# Reading an antibody interface with a metal-sulfur cluster assembly factor

The target is a metal-sulfur cluster assembly factor. The site on it consists mostly of loops, with hydrophobic side chains and exposed backbone bordered by charged residues. The binder is an antibody Fv.

Target sequence: MTPLHEEVLQQLTTVIDPELGIDIVNLGLIYGIGVEDSNGHVDIVMTLTVPGCPMHDTIKMDVERAVTSVPWVSDVNVKVTFEPPWSPERMSEEAHRQLGR

Starting binder: VH: QVQLVQSGAEVKKPGSSVKVSCKASGGTLDNYIVSWVRQAPGQGLEWMGGILPIFDKTNYAQKFQGRVTITADESTSTAYMELSSLRSEDTAVYYCARYGGEYDDDDDDYVSALEIWGQGTTVTVSS VL: QSALTQPASVSASPGQSITISCTGTSSNIGRYNSVSWYQQHPGKAPKLLIFDVKRRPSGVSHRFSGSKSGNTASLTISGLQAEDEADYYCSSLASSRSLVFGTGTKVTVL

Predicted starting complex, target first:
Amino acid sequence: MTPLHEEVLQQLTTVIDPELGIDIVNLGLIYGIGVEDSNGHVDIVMTLTVPGCPMHDTIKMDVERAVTSVPWVSDVNVKVTFEPPWSPERMSEEAHRQLGR
Amino acid sequence: QVQLVQSGAEVKKPGSSVKVSCKASGGTLDNYIVSWVRQAPGQGLEWMGGILPIFDKTNYAQKFQGRVTITADESTSTAYMELSSLRSEDTAVYYCARYGGEYDDDDDDYVSALEIWGQGTTVTVSS
Amino acid sequence: QSALTQPASVSASPGQSITISCTGTSSNIGRYNSVSWYQQHPGKAPKLLIFDVKRRPSGVSHRFSGSKSGNTASLTISGLQAEDEADYYCSSLASSRSLVFGTGTKVTVL
Repeated sequence: MTPLHEEVLQQLTTVIDPELGIDIVNLGLIYGIGVEDSNGHVDIVMTLTVPGCPMHDTIKMDVERAVTSVPWVSDVNVKVTFEPPWSPERMSEEAHRQLGR
Repeated sequence: QVQLVQSGAEVKKPGSSVKVSCKASGGTLDNYIVSWVRQAPGQGLEWMGGILPIFDKTNYAQKFQGRVTITADESTSTAYMELSSLRSEDTAVYYCARYGGEYDDDDDDYVSALEIWGQGTTVTVSS
Repeated sequence: QSALTQPASVSASPGQSITISCTGTSSNIGRYNSVSWYQQHPGKAPKLLIFDVKRRPSGVSHRFSGSKSGNTASLTISGLQAEDEADYYCSSLASSRSLVFGTGTKVTVL
């Protein structure tokens, strides 16, 4: 991972799933982070725990805000996908402990 | 296709409780938000609360807080709504509804609203 | 947690267009794009017509369209047909985990 990639990942931990109260990194919602160091473009591929989550626009906007807060990031593209579908196995041990799953 | 099948009509006395079931067939409820919505005769739709079964996360409308309990059984794909301390104003049709059906492949999106509805359960509260 | 305000009734002749308003607050419609519209025929469960302000689920006629400005959402039914005679309800998130419905509008096709 590049230093910019690590900073983006760190900032994504500030984005909270409002249904569950857990950050999206620990929930395993981040499928991919693509960083173009030469121009500061970032691509985020992510999912949601609930298909058709009513907060999907808010979470997507929070991701955009968190990523663009990283110095040297010029722009971000966020794609939400359910392929593959999210599953609880993607959660960190901390998230499992907090949710009892 | 996912269908929600609710338990049958009930007649209850004031002060008692009712528990309505909502079983999914042809799919799951586990990682979908399930809501309960009621409709008194000649009245509008009223959201009562909901559950995300996989995490047992519930939320209730303030009006029903303390009287409503929403649960789910993942092994049977069934959600439940129990309303206690019944009074005549609780006479209504009670619906369960689930978020999102299958998305269109061209759109690559899930429906972010109550798309799948049960048939409704009539609860009558009378002396 | 007041219901969203809708007109009690709207009527028009076949082929005309109608618009149903749904007025909330800055805490619901003004804050969230999770705004939906439901059609309900007598004795039937509600049917989803519009979600996320203006999106149609598969199988819903393009005659139904939605929009939002400030704290007010709108449903437009163009080319009104007899089967559009029904009750219509808007809904919005009221928080990250709660919903509120509108008061409902009876549409009569003359």

None of these binders has been made or assayed, so every structure and binding effect is a prediction. Numbering is sequential along each chain. Binder residues are labelled heavy or light, and unlabelled residues belong to the target. Each design is made from, and compared with, the best one so far, called the reference.

## The CDRs around the central loop

In the starting model, the target loop from Thr49 to Met55 lies between the two chains. Heavy Tyr32 rests on Pro51, while heavy Ile33, heavy Tyr99, light Ser34 and light Leu93 surround Pro54. On the flanks, heavy Phe55 meets a patch around Leu20 and Trp86, and heavy Tyr110 reaches Phe82.

The first design combines heavy Y32W, heavy Y110F and light S96V, and its predicted effect is to reduce binding. Heavy Trp32 still covers Pro51, but heavy Phe110 trades Pro51 for Gly52 while keeping Phe82. Light Val96 adds contact with Glu19, and light Leu93 loses Met55. Even conservative aromatic substitutions may disturb the fit, though no single change can be blamed.

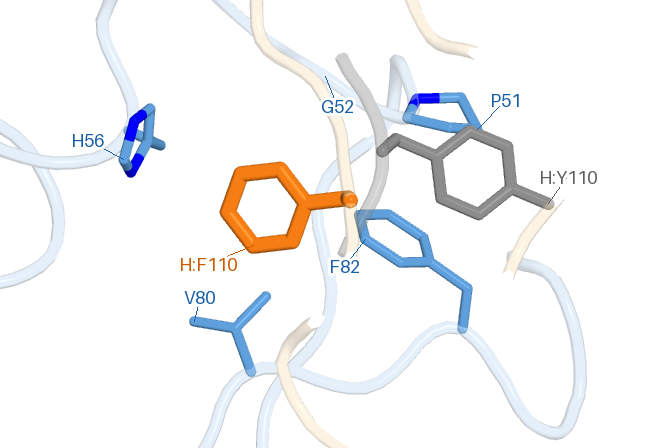
Heavy Y110F near Pro51, Gly52 and Phe82, with the old side chain gray, the new one orange and target residues blue. Only one of the repeated predictions is pictured each time, with dashes for its possible hydrogen bonds; the text counts only contacts that most of the models share.

The design with heavy N31M, F55I and K57F shows far poorer predicted binding. It cannot be placed reliably on the target, so only the old contacts offer clues. Heavy Asn31 only grazes the central loop and heavy Lys57 leans on Leu20, whereas heavy Phe55 spans Leu20, Trp86, Met91, Leu99 and Arg101. Losing that broad ring is a plausible cause.

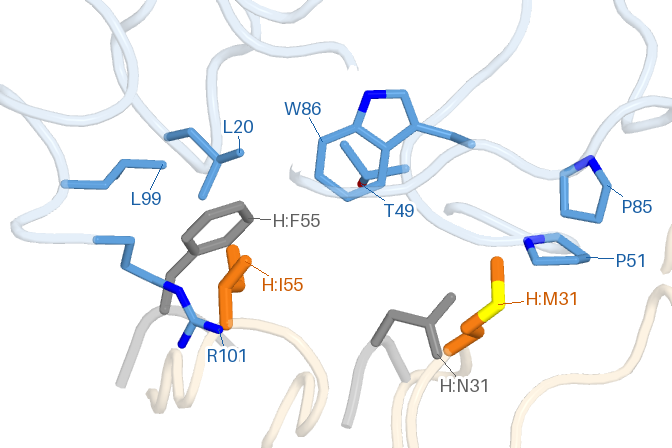
Heavy F55I and N31M, with target Leu20, Thr49, Pro51, Trp86 and Arg101.

With heavy I54D, heavy Y99H and light L93K, the binder is predicted to be a far weaker hit than the reference. Again no dependable complex emerges. In the reference, heavy Ile54 hydrogen bonds to Arg101 through its backbone, heavy Tyr99 touches Pro54, and light Leu93 covers Pro54 and Met55. Proline and methionine offer little to compensate a buried charge, which makes the lysine one suspect.

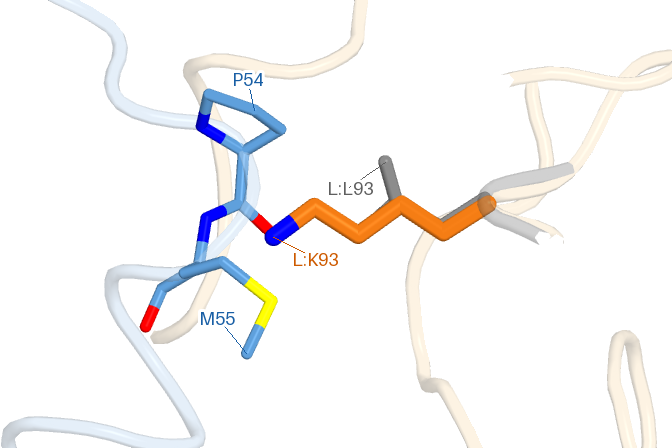
Light L93K beside Pro54 and Met55, with the variant laid onto the reference pose.

Heavy D30N with Y103S probably leaves the modelled binder holding the target about as tightly. Neither position makes a lasting contact before or after, which fits the outcome. The starting design remains the reference.

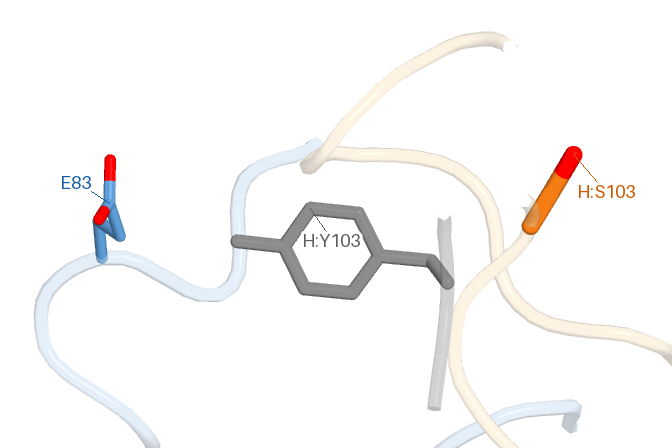
Heavy Y103S, with target Glu83.

## CDR-H2 and its neighbours

Per the model, heavy F55L, Y99W and S112A together probably lower affinity. Heavy Leu55 keeps Leu20, Trp86 and Arg101 but no longer reaches Met91 or Leu99. Heavy Trp99 adds a hydrogen bond to the Gly52 backbone, while heavy Ala112 draws away from that glycine. Arg101 loses its bonds to heavy Ile54 and heavy Glu74, and His56 its bond to light Asp52. New contacts, including one from heavy Asn31 to Trp86, apparently cannot make up the difference.

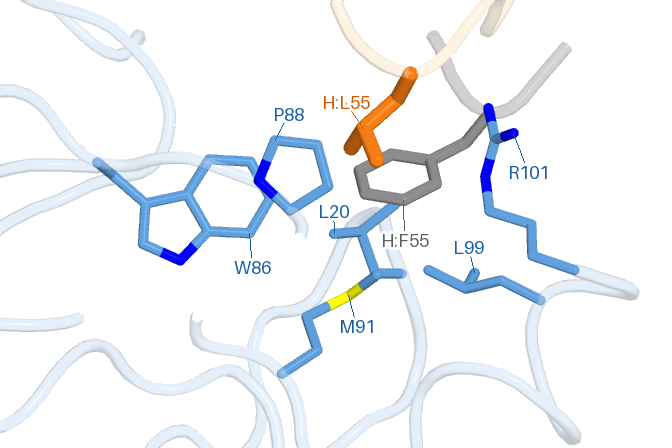
Heavy F55L among Leu20, Trp86, Met91, Leu99 and Arg101.

The computed effect of heavy Y32F, L52R and D108E is to weaken binding. Heavy Arg52 keeps the leucine's contact with Val50 and adds a salt bridge to Glu19 and a hydrogen bond to Thr49. Heavy Phe32 stays on Pro51, heavy Glu108 remains peripheral, and light Leu93 loses Met55. These contacts do not readily explain the decline. One possibility is that stripping water from the arginine costs more than its new bonds repay.

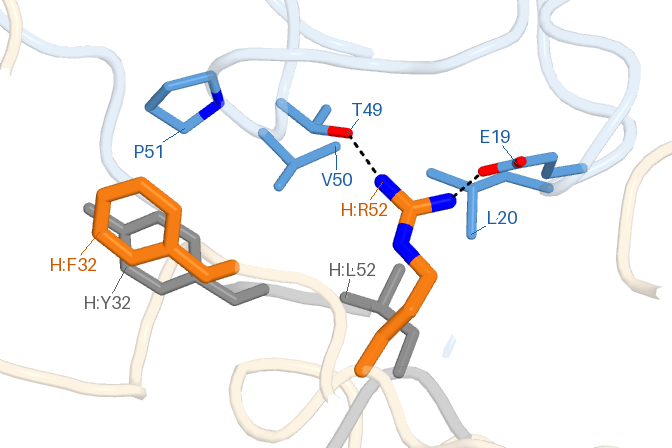
Heavy L52R and Y32F, with target Glu19, Thr49, Val50 and Pro51.

The design with heavy L52I, Y103S and D109N shows better predicted binding and becomes the reference. Heavy Ile52, which branches closer to the backbone than leucine, touches Glu19 as well as Val50. Nearby, heavy Asn31 gains a hydrogen bond to the Thr49 backbone, heavy Phe55 trades Met91 for Thr49, and heavy Lys57 leaves Leu20. Heavy positions 103 and 109 have no steady contact before or after, so a better fit around the isoleucine is a reasonable but unproven explanation. All three substitutions carry forward.

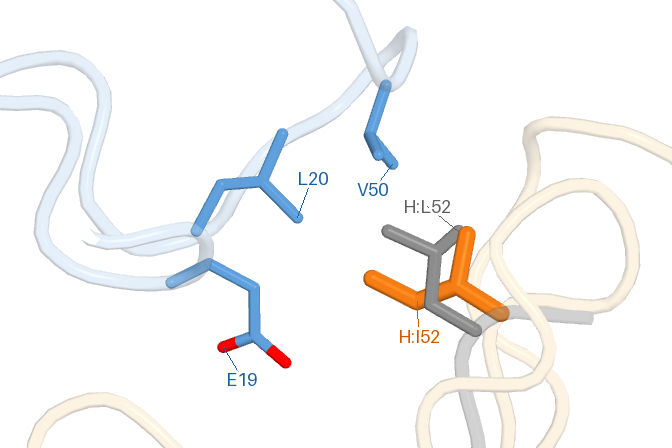
Heavy L52I beside Glu19, Leu20 and Val50.

With heavy Y32I and Y110L, the binder is expected to be a far weaker hit than this reference. Heavy Ile32 gives up Pro51 and only brushes Val50, while heavy Leu110 retains Pro51 and Phe82 and adds His56. Despite gains at Trp86 and Leu20, heavy Ile33 loses Pro54 and heavy Ile52 loses Val50. Aromatic rings stack well against proline, and removing the one at heavy 32 may loosen the hold on the whole central loop.

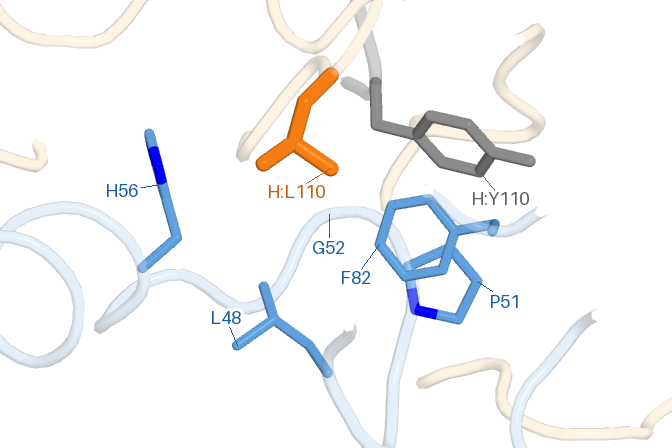
Heavy Y110L near Pro51, His56 and Phe82.

Heavy I52L with light L93D probably leaves the modelled binder holding the target far less tightly. No trustworthy binding orientation is found. Heavy Ile52 had touched Glu19 and Val50, but the leucine replacing it already docks in the starting design. Suspicion therefore falls on light Asp93, which, like the earlier lysine, brings charge to a position facing Pro54 and Met55.

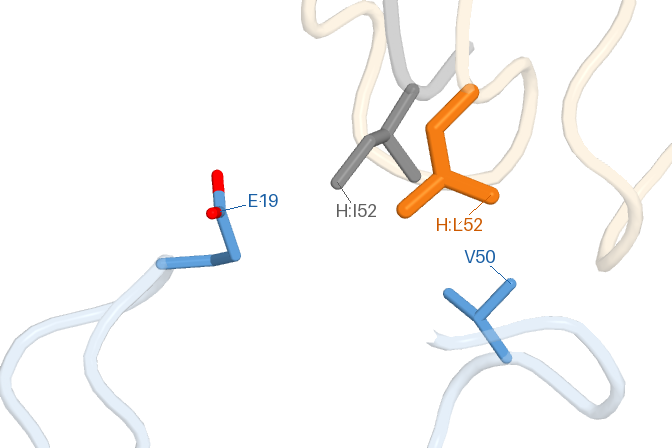
Heavy I52L, with target Glu19 and Val50.

## CDR-H3 and the surrounding loops

Per the model, heavy Y110R with E115A probably boosts affinity by a large margin, and both substitutions enter the reference. Heavy Arg110 leaves Pro51, stays against Phe82 and hydrogen bonds to the Val80 backbone. Arginine suits such a spot because its long stem can lie along a ring while its tip donates to a carbonyl.

The neighbours respond too. Heavy Asn109, previously uninvolved, now rests on Pro51 and forms a backbone-to-backbone hydrogen bond with Gly52, and heavy Asp106 bonds to the Phe82 backbone. Heavy 115 has no steady target contact in either form, but removing its charge could help reshape CDR-H3, so the credit belongs to the pair.

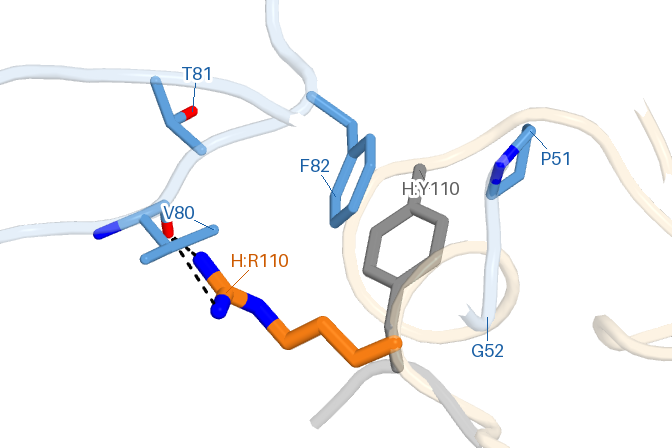
Heavy Y110R, with target Pro51, Gly52, Val80, Thr81 and Phe82.

What light V35I, K54S and R55K do to predicted binding is essentially nothing. Neither the old nor the new side chains engage the target consistently, and the substitutions are not kept.

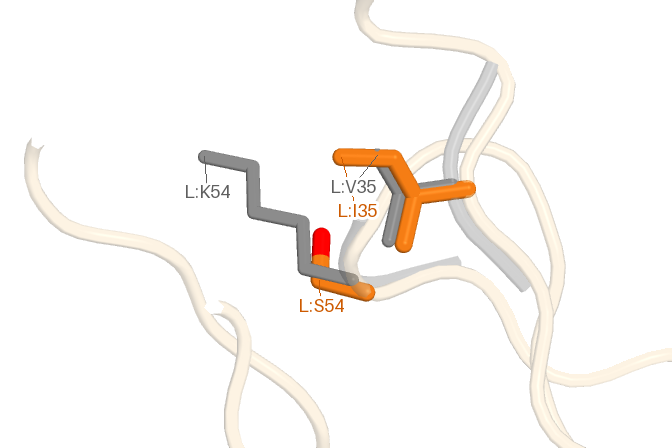
Light V35I and K54S, with no target residue close enough to be drawn.

The design with heavy Y32Q and N109R shows far poorer computed binding. Heavy Gln32 still touches Pro51 and adds a hydrogen bond to the Gly52 backbone. Heavy Arg109 keeps the backbone bond to Gly52 and gains a salt bridge with Glu83, but lacks the asparagine's packing against Pro51 and Phe82. The hydrogen bonds from heavy Asn31 and heavy Asp106 disappear, as does the contact of heavy Ile52 with Val50. New polar bonds seem a poor exchange for close fit.

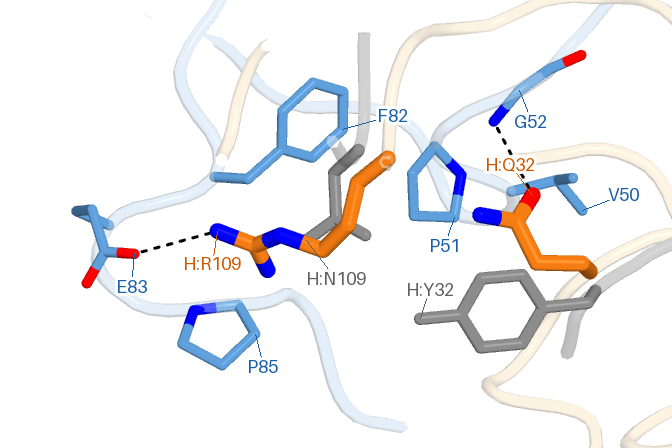
Heavy N109R and Y32Q near Pro51, Gly52, Phe82 and Glu83.

With heavy D106Y, heavy S112Q and light S34W, the binder is predicted to be a much weaker hit. Its position on the target is too uncertain to read. In the reference, heavy Asp106 bonds to the Phe82 backbone, heavy Ser112 to His56, and light Ser34 to the Pro54 backbone. Each replacement is larger, so crowding and lost hydrogen bonds are both plausible.

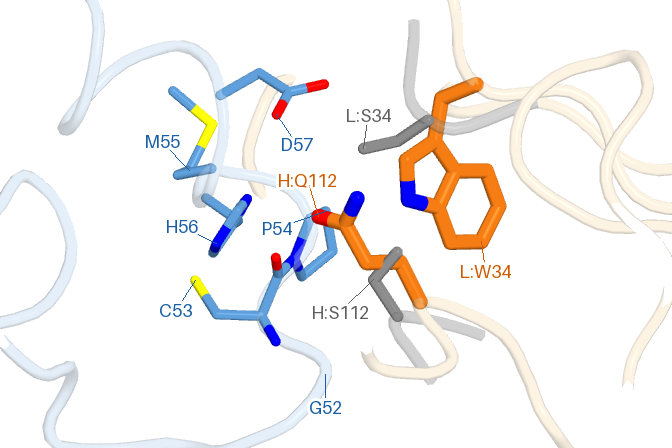
Heavy S112Q and light S34W beside the target stretch from Gly52 to Asp57.

Heavy I33W with V111I probably leaves the modelled complex less tightly bound. Heavy Ile33 lies against Val50 and Pro54, whereas the tryptophan merely skims Val50. Heavy 111 stays marginal to Gly52. Light Ser34 loses Pro54 and light Asp52 loses its hydrogen bond to His56, although other contacts appear, including a salt bridge from light Arg97 to Glu19. The bulky indole may shift the central loop out of its seat.

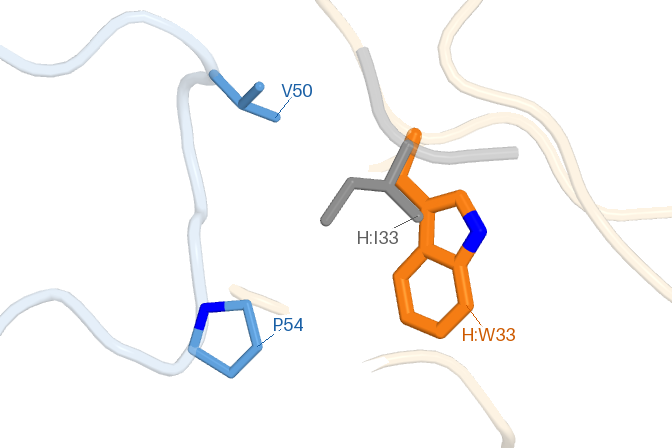
Heavy I33W, with target Val50 and Pro54.

Per the model, heavy D106F, heavy R110E and light S96V probably lower affinity sharply. Heavy Phe106 loses the bond to the Phe82 backbone. Heavy Glu110, whose charged side chain cannot donate a hydrogen bond to a carbonyl, only grazes Gly52, Val80 and Phe82. Light Val96 keeps Met55 and adds Pro18, so the loss of CDR-H3 anchoring is the likelier cause.

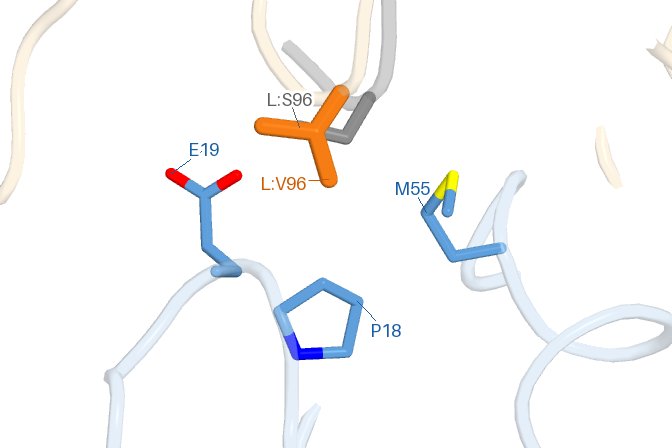
Light S96V near Pro18, Glu19 and Met55.

## The whole interface

The best design overall carries heavy L52I, Y103S, D109N, Y110R and E115A with an unchanged light chain. It is predicted to bind far better than the start, and its interface is modelled with confidence.

Final binder: VH: QVQLVQSGAEVKKPGSSVKVSCKASGGTLDNYIVSWVRQAPGQGLEWMGGIIPIFDKTNYAQKFQGRVTITADESTSTAYMELSSLRSEDTAVYYCARYGGESDDDDDNRVSALAIWGQGTTVTVSS VL: QSALTQPASVSASPGQSITISCTGTSSNIGRYNSVSWYQQHPGKAPKLLIFDVKRRPSGVSHRFSGSKSGNTASLTISGLQAEDEADYYCSSLASSRSLVFGTGTKVTVL

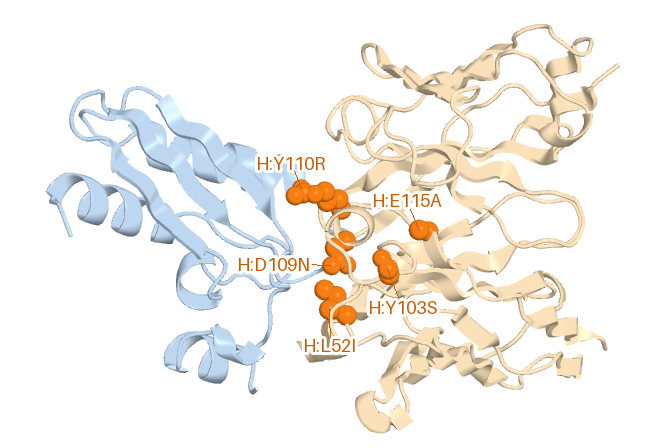
The final complex, with the target pale blue, the binder pale orange and side chains that differ from the start as orange spheres.

Because every design changes several residues, preferences at single positions remain inferences. Around the central loop, the predictions favor close, mostly nonpolar packing: tyrosine at heavy 32 on Pro51, isoleucines at heavy 33 and 52 on Val50, tyrosine at heavy 99 on Pro54, and leucine at light 93 over Pro54 and Met55. Small polar residues complete the fit, with heavy Asn31 and light Ser34 bonding to the loop's backbone and heavy Ser112 to His56.

On one flank they favor phenylalanine at heavy 55 against Leu20, Trp86 and Leu99, with the nearby bonds to Arg101 intact. On the other they favor heavy Asp106, heavy Asn109 and heavy Arg110, which together engage the backbone at Phe82, Gly52 and Val80 in a loop that also carries heavy Ala115.

The predictions disfavor designs with charge at light 93, nonaromatic residues at heavy 32 or 55, glutamate at heavy 110, or extra bulk at heavy 33, heavy 106, heavy 112 and light 34. They also argue against gaining a salt bridge at the expense of packing on the central loop.